Substitutions in a minibinder for a GNAT-family acetyltransferase

The surface this binder covers is made of two helices, a short stretch of strand and the neighbouring loops. It belongs to a GNAT-family acetyltransferase from Neisseriaceae, and the binder is a helical miniprotein of 93 residues.

Target sequence: MHTVTYHPEQQKFTARHNGSESGFLTYQIRGDNTWNIDHTVVHPEFRGQGLAKVLVDAAIAEAETKQIKLTATCSYADKILQRKK

Starting binder: MSEAERRALSARILDRAERRMKALGLSERLINWLLPMLGESVSDPANSPRQRIAAGEAMDQLLARPDVARLSDAEYERIFFGAYEEIVRRAAQ

Predicted structure:
Amino acid sequence: MHTVTYHPEQQKFTARHNGSESGFLTYQIRGDNTWNIDHTVVHPEFRGQGLAKVLVDAAIAEAETKQIKLTATCSYADKILQRKK
Amino acid sequence: MSEAERRALSARILDRAERRMKALGLSERLINWLLPMLGESVSDPANSPRQRIAAGEAMDQLLARPDVARLSDAEYERIFFGAYEEIVRRAAQ
């Protein structure tokens, strides 16, 4: 089971599996306070478990709580955002 | 290839795979399982354009199976990554 931790000071979500980091997502804050997801990375040994979606969903939930617009230059994250419309 | 071009390649691979999944009538649950599996390979900034293309080809092989709607999640993973590694291995000679 993986756990997602939010690090707002790093603009980063990290995922862990049994204590080991399994992936991460980063975003950048634009001048209009929009968040842009620029990286979604799952370390190779943890792929195939849906972790990329878990990371993107965590960023979506956080942005929704803060009423922040979320965009993505990361191709996978952008695809997920498109599918939620 | 520039970063923008690599992102555009990855977006095309993901879009084509999603369209094919929908054309096959796969459930939303299954699409939400398969797209992240592909996405992890095509969006990794460490992956070359060749590796991203190989991931797309591996997904094409998986989706071409007549039994694709009836596989377990573990079987999707095994078949996809097995095909991916073989395609990458052959390309490296």

Every structure here is a prediction, and every effect on binding is computed from those models, not measured. Each mutant is made from and compared with the baseline, the best design so far, which is initially the starting binder.

Q: What happens with S43Y, which puts a tyrosine in the binder's helix 2?

A: The mutant is predicted to bind more weakly. Ser43 hydrogen-bonds to the backbone of target Tyr76, whereas with tyrosine the complex cannot be modelled reliably. A small hydroxyl can approach a backbone closely, and an aromatic ring probably lacks the room.

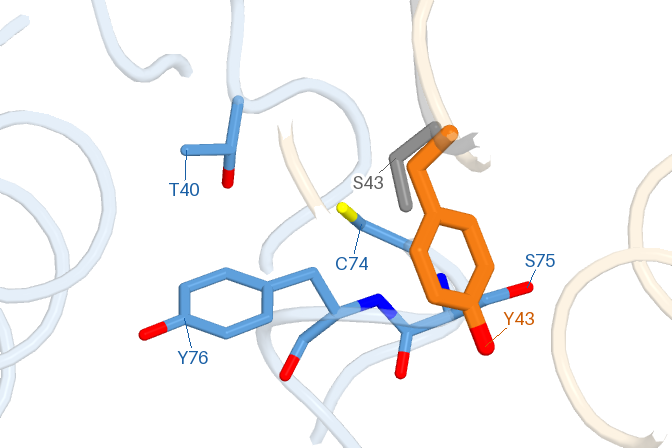
S43Y laid onto the earlier design's pose, with the old side chain gray, the new one orange and target Thr40, Cys74, Ser75 and Tyr76 blue. In every panel, a dashed line is a polar contact in that particular model; the text follows the consensus of the predictions, so the two can differ.

Q: How does P45Q fare, in the binder loop after helix 2?

A: Predicted affinity decreases. Pro45 rests against His39 and Val41 on the target's strand, and the glutamine mutant has no dependable placement. The proline ring may both supply a compact nonpolar surface and hold the loop in shape.

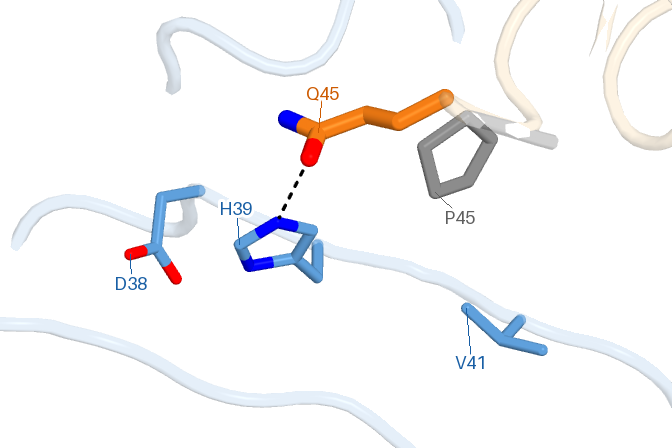
P45Q beside target Asp38, His39 and Val41.

Q: What does L14P do in the binder's helix 1?

A: It is disfavored by the calculation. Leu14 lies against target Ser75 and Tyr76, and with proline the binding arrangement becomes uncertain. Proline has less reach than leucine and no amide hydrogen, so it probably costs both packing and helix regularity.

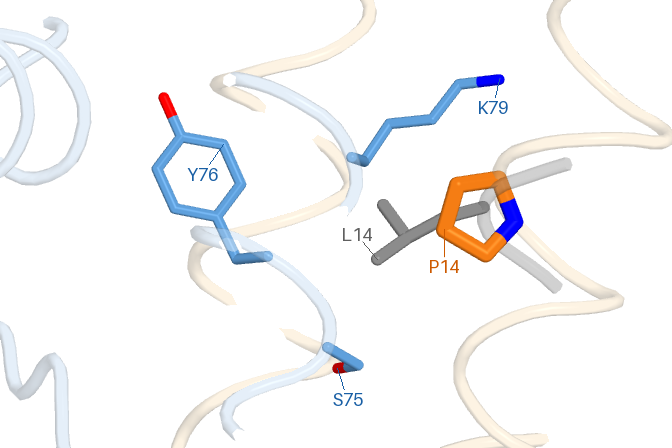
L14P with target Ser75, Tyr76 and Lys79.

Q: And E77N, which exchanges an acid for a shorter amide in the binder's helix 4?

A: This mutant is predicted to bind far more tightly. Glu77 simply leans on target Gly48, while Asn77 hydrogen-bonds to that residue's backbone. An amide can donate a hydrogen bond where a carboxylate cannot, which may suit this glycine-rich loop. E77N enters the baseline.

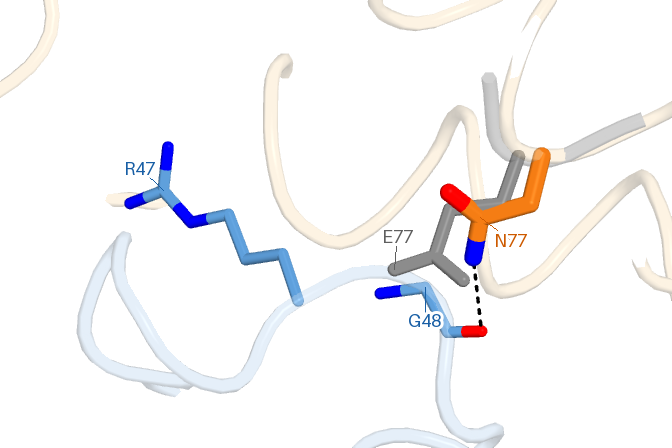
E77N next to target Arg47 and Gly48.

Q: Back in helix 1, what follows from L14M?

A: Predicted affinity decreases sharply. Met14 contacts target Tyr76 and Lys79 but lacks leucine's contact with Ser75. Binder Ser43 gains a hydrogen bond to target Ser75, while binder Arg7 loses its backbone hydrogen bond to that serine and binder Pro36 leaves target Lys53. Since proline is also disfavored, leucine's particular branched shape seems to matter.

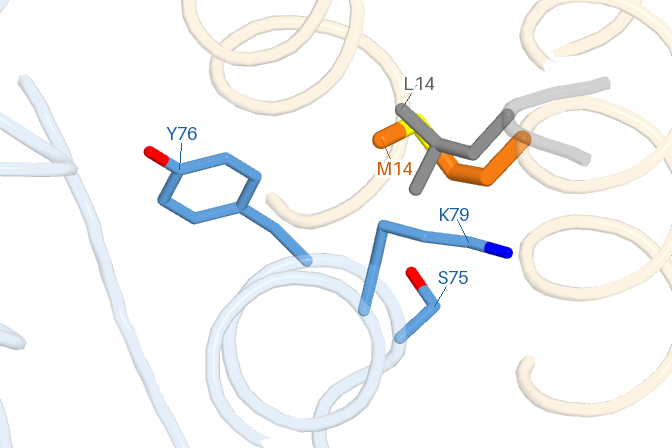
L14M alongside target Ser75, Tyr76 and Lys79.

Q: What is the effect of E40F, an aromatic substitution in helix 2?

A: The predicted effect is strongly negative. Glu40 nestles among target Val42, Arg47 and Ala52 and hydrogen-bonds to the backbone of Gly48, Leu51 and Ala52. Where a loop enters a helix like this, exposed amide groups typically welcome a carboxylate. Phenylalanine cannot make those bonds, and no convincing complex emerges.

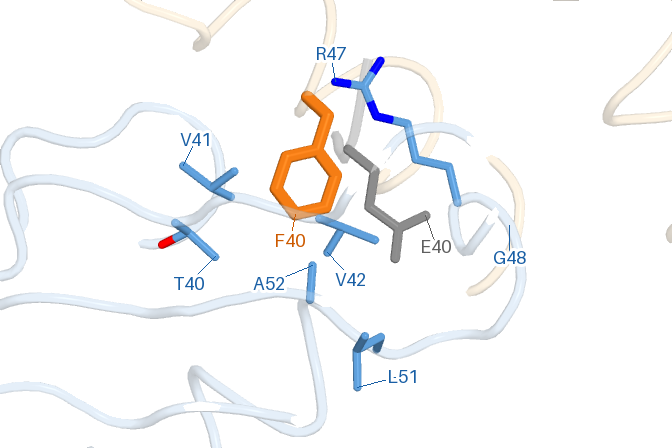
E40F among target residues including Val42, Arg47, Gly48, Leu51 and Ala52.

Q: Suppose E28Q removes a charge early in helix 2 while keeping the size?

A: The mutant is predicted to bind much worse. Glu28 forms a salt bridge with target Arg83, and the glutamine version cannot be positioned with confidence. Because the two side chains are so alike in shape, the negative charge is the likely requirement.

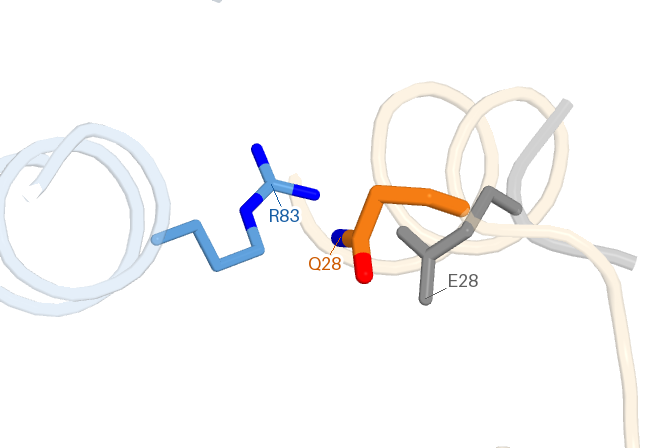
E28Q with target Arg83.

Q: What about adding a charge to helix 4 with I87R?

A: Predicted affinity is about the same. Neither Ile87 nor the arginine replacing it keeps up any contact with the target, which presumably explains the indifference. The baseline retains isoleucine.

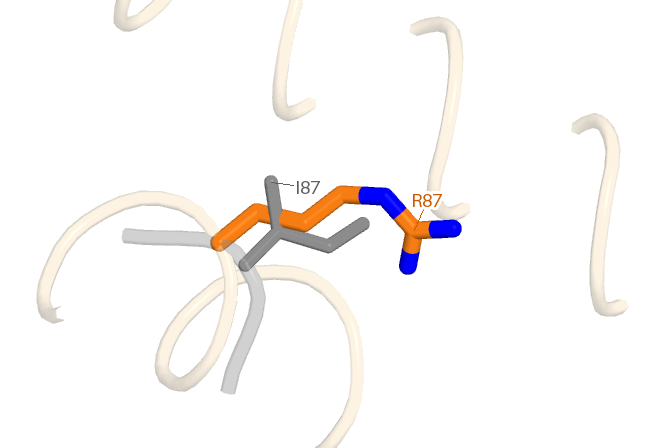
I87R, with no target residue near enough to draw.

Q: How does the calculation treat D15P, in helix 1?

A: It is heavily disfavored. Asp15 pairs with the positive charge of target Lys79, while the proline mutant gives no trustworthy model of the complex. Losing the salt bridge and distorting the helix could both contribute, and this substitution cannot separate them.

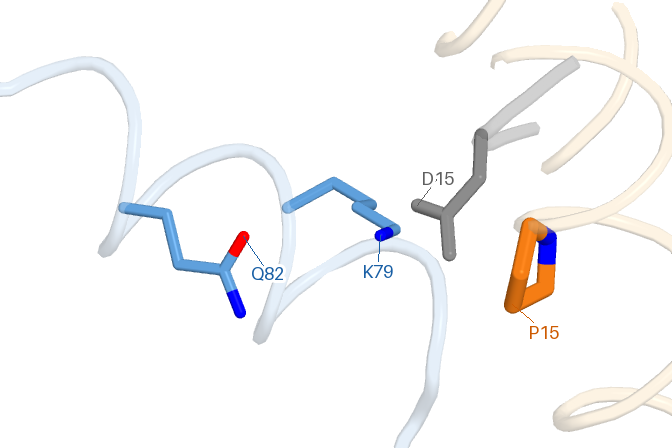
D15P near target Lys79 and Gln82.

Q: Returning to binder position 43, what does S43L do?

A: It is predicted to bind far more weakly. Leucine has no hydroxyl to replace serine's bond to the backbone of target Tyr76, and the binder's placement is again unresolved. Together with tyrosine, this suggests that the position needs something small and polar.

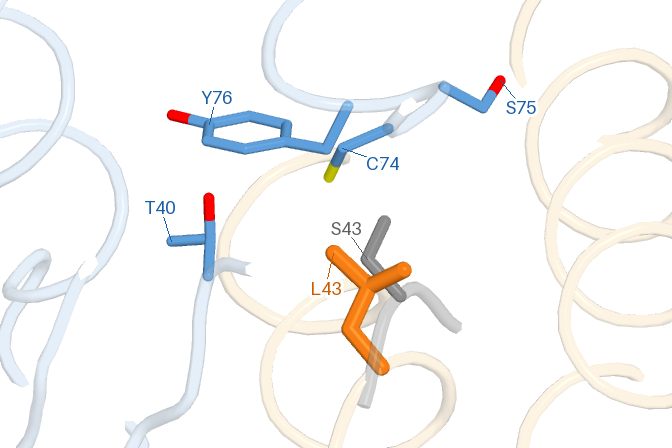
S43L with target Thr40, Cys74, Ser75 and Tyr76.

Q: E40D keeps the charge in helix 2 and shortens the side chain by one carbon. What results?

A: Predicted affinity falls steeply. Where Glu40 reaches the backbone of target Gly48, Leu51 and Ala52, aspartate yields no reliable complex. Charge alone appears insufficient, and both substitutions here fit a need for a carboxylate held at glutamate's length.

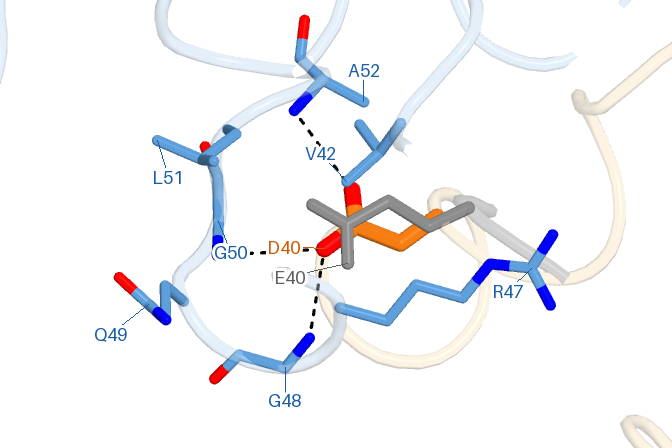
E40D facing target Val42 and the stretch from Arg47 to Ala52.

Q: What if N32Q lengthens an amide in helix 2 by one carbon?

A: The predicted effect is large and negative. Asn32 sits against target Lys53 and hydrogen-bonds to Arg83, but with glutamine the model settles on no clear arrangement. The longer chain may carry the amide out of position between those target residues.

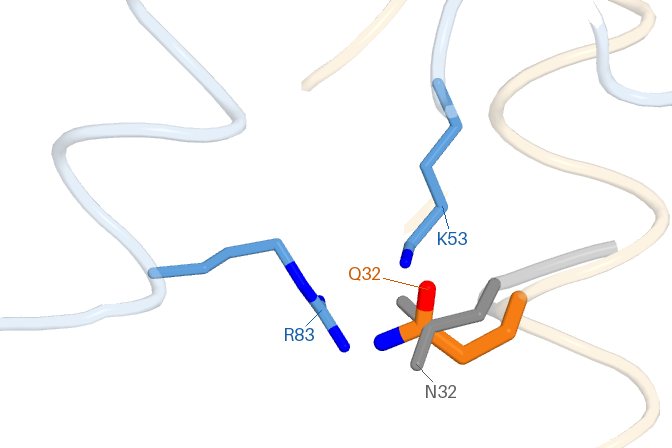
N32Q with target Lys53 and Arg83.

Q: Helix 2 contains a proline. How does P36E fare?

A: It is predicted to bind worse. Pro36 contacts target Lys53 and Tyr76, whereas Glu36 contacts Gly50 and Tyr76. Elsewhere, binder Leu14 loses target Tyr76, binder Asn32 loses target Lys53, and binder Glu40 loses its bond to the backbone of target Leu51. The longer, charged side chain seems to unsettle the surrounding interface.

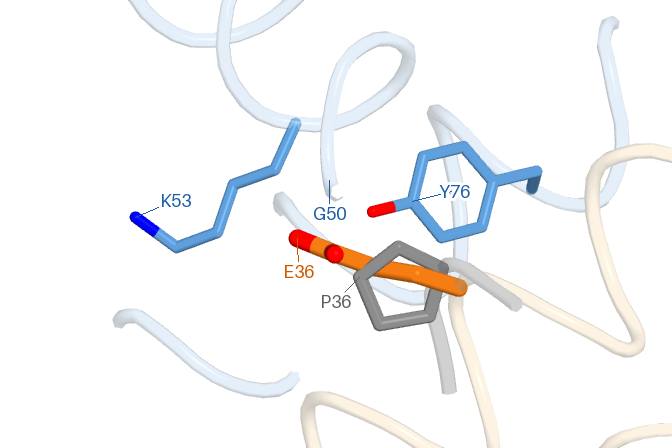
P36E amid target Gly50, Lys53 and Tyr76.

Q: Further along helix 2, what comes of S41L?

A: Predicted affinity increases. Ser41 only grazes target Arg47, while Leu41 settles against it. Arginine has a hydrocarbon stem beneath its charged tip, which plausibly makes a good partner for leucine. S41L joins E77N in the baseline.

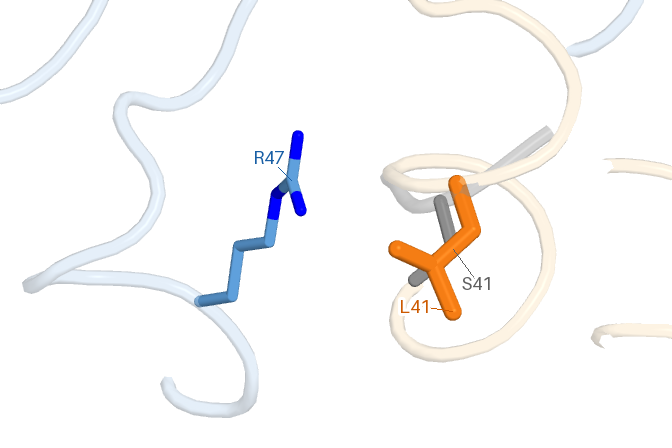
S41L beside target Arg47.

Q: What happens when P36G removes the side chain at binder position 36?

A: The mutant is predicted to bind better. Gly36 gives up proline's contact with target Lys53 and only brushes Tyr76. Binder Ile31 now meets target Arg83, while binder Leu14 loses a contact with target Lys79. These contacts do not readily explain the gain, though the contrast with glutamate suggests that less bulk lets the helix seat more comfortably. P36G is carried forward too.

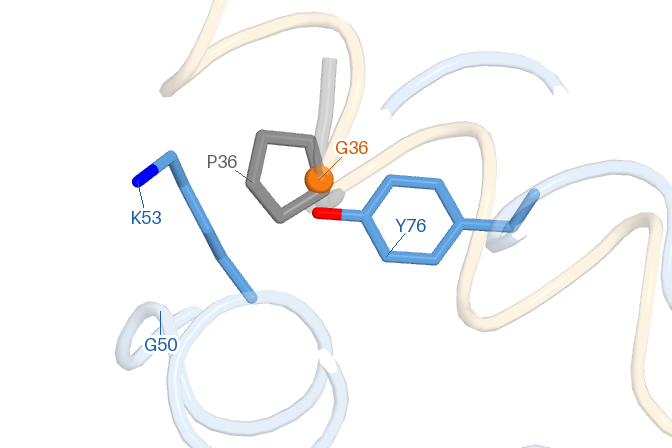
P36G with target Gly50, Lys53 and Tyr76.

Q: And W33R, which replaces a large aromatic in helix 2 with a positive charge?

A: The predicted effect is roughly neutral. Trp33 covers target Gly48 and Gln49, whereas Arg33 hardly reaches Gly48. Binder Asn77 gains packing against that glycine, which may compensate. Tryptophan stays in the baseline.

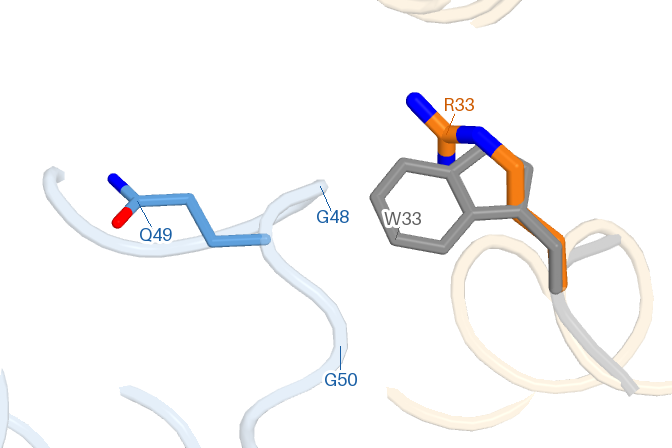
W33R near target Gly48, Gln49 and Gly50.

Q: What does A11S do by adding a hydroxyl to helix 1?

A: The mutant is predicted to bind about as well as the baseline, and is not kept. Ala11 makes marginal contact with target Ser75, and Ser11 hydrogen-bonds to it. The new bond may only repay the cost of taking both hydroxyls away from water.

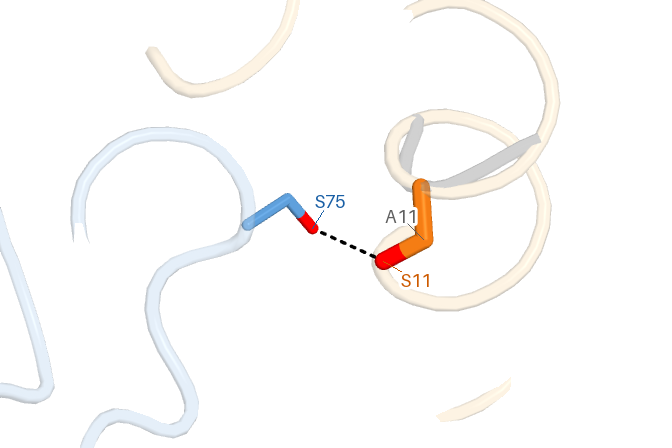
A11S beside target Ser75.

Q: What about A11G, which removes the methyl group at the same position?

A: Predicted affinity is essentially unchanged, and alanine stays. Like Ala11, Gly11 just skims target Ser75. Among these small residues, the choice seems to matter little.

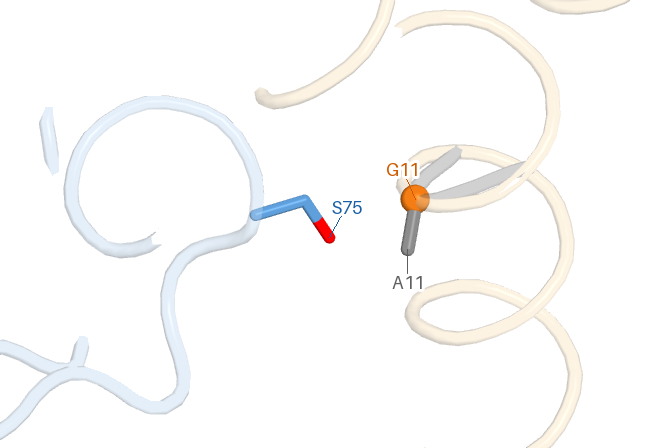
A11G with target Ser75.

The best design in the series carries E77N, S41L and P36G. It is predicted to bind far more tightly than the starting binder, and its interface is modelled with confidence.

Final binder: MSEAERRALSARILDRAERRMKALGLSERLINWLLGMLGELVSDPANSPRQRIAAGEAMDQLLARPDVARLSDAEYNRIFFGAYEEIVRRAAQ

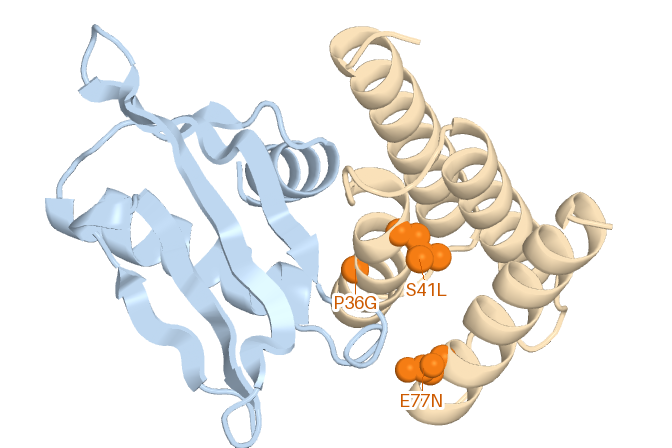
The whole final complex, with the target pale blue, the binder pale orange and the substitutions P36G, S41L and E77N as orange spheres.

The predictions favor a binder that meets this target's exposed backbone with polar side chains of the proper length. Binder Glu40 bonds to target Gly48, Leu51 and Ala52, binder Asn77 to target Gly48, and binder Ser43 to target Tyr76. They also favor acids facing the target's Lys79 and Arg83. Binder Asp15 and Glu28 serve here, as does the untested Glu18, with the short amide of Asn32 alongside.

Around these polar contacts, the models prefer well-fitted nonpolar groups: binder Leu14 against target Ser75 and Tyr76, binder Pro45 against target His39 and Val41, and binder Leu41 against target Arg47. Glycine is the best of the residues compared at binder position 36, while positions 11, 33 and 87 tolerate the substitutions tried.

The calculations argue against bulk at binder position 43, a shortened or aromatic side chain at 40, a longer amide at 32 and loss of charge at 28. They likewise disfavor glutamate at 36, glutamine at 45, methionine at 14 and proline at 14 or 15. On this surface, even a conservative substitution can carry a large predicted cost when it alters the reach, shape or charge of a closely fitted side chain.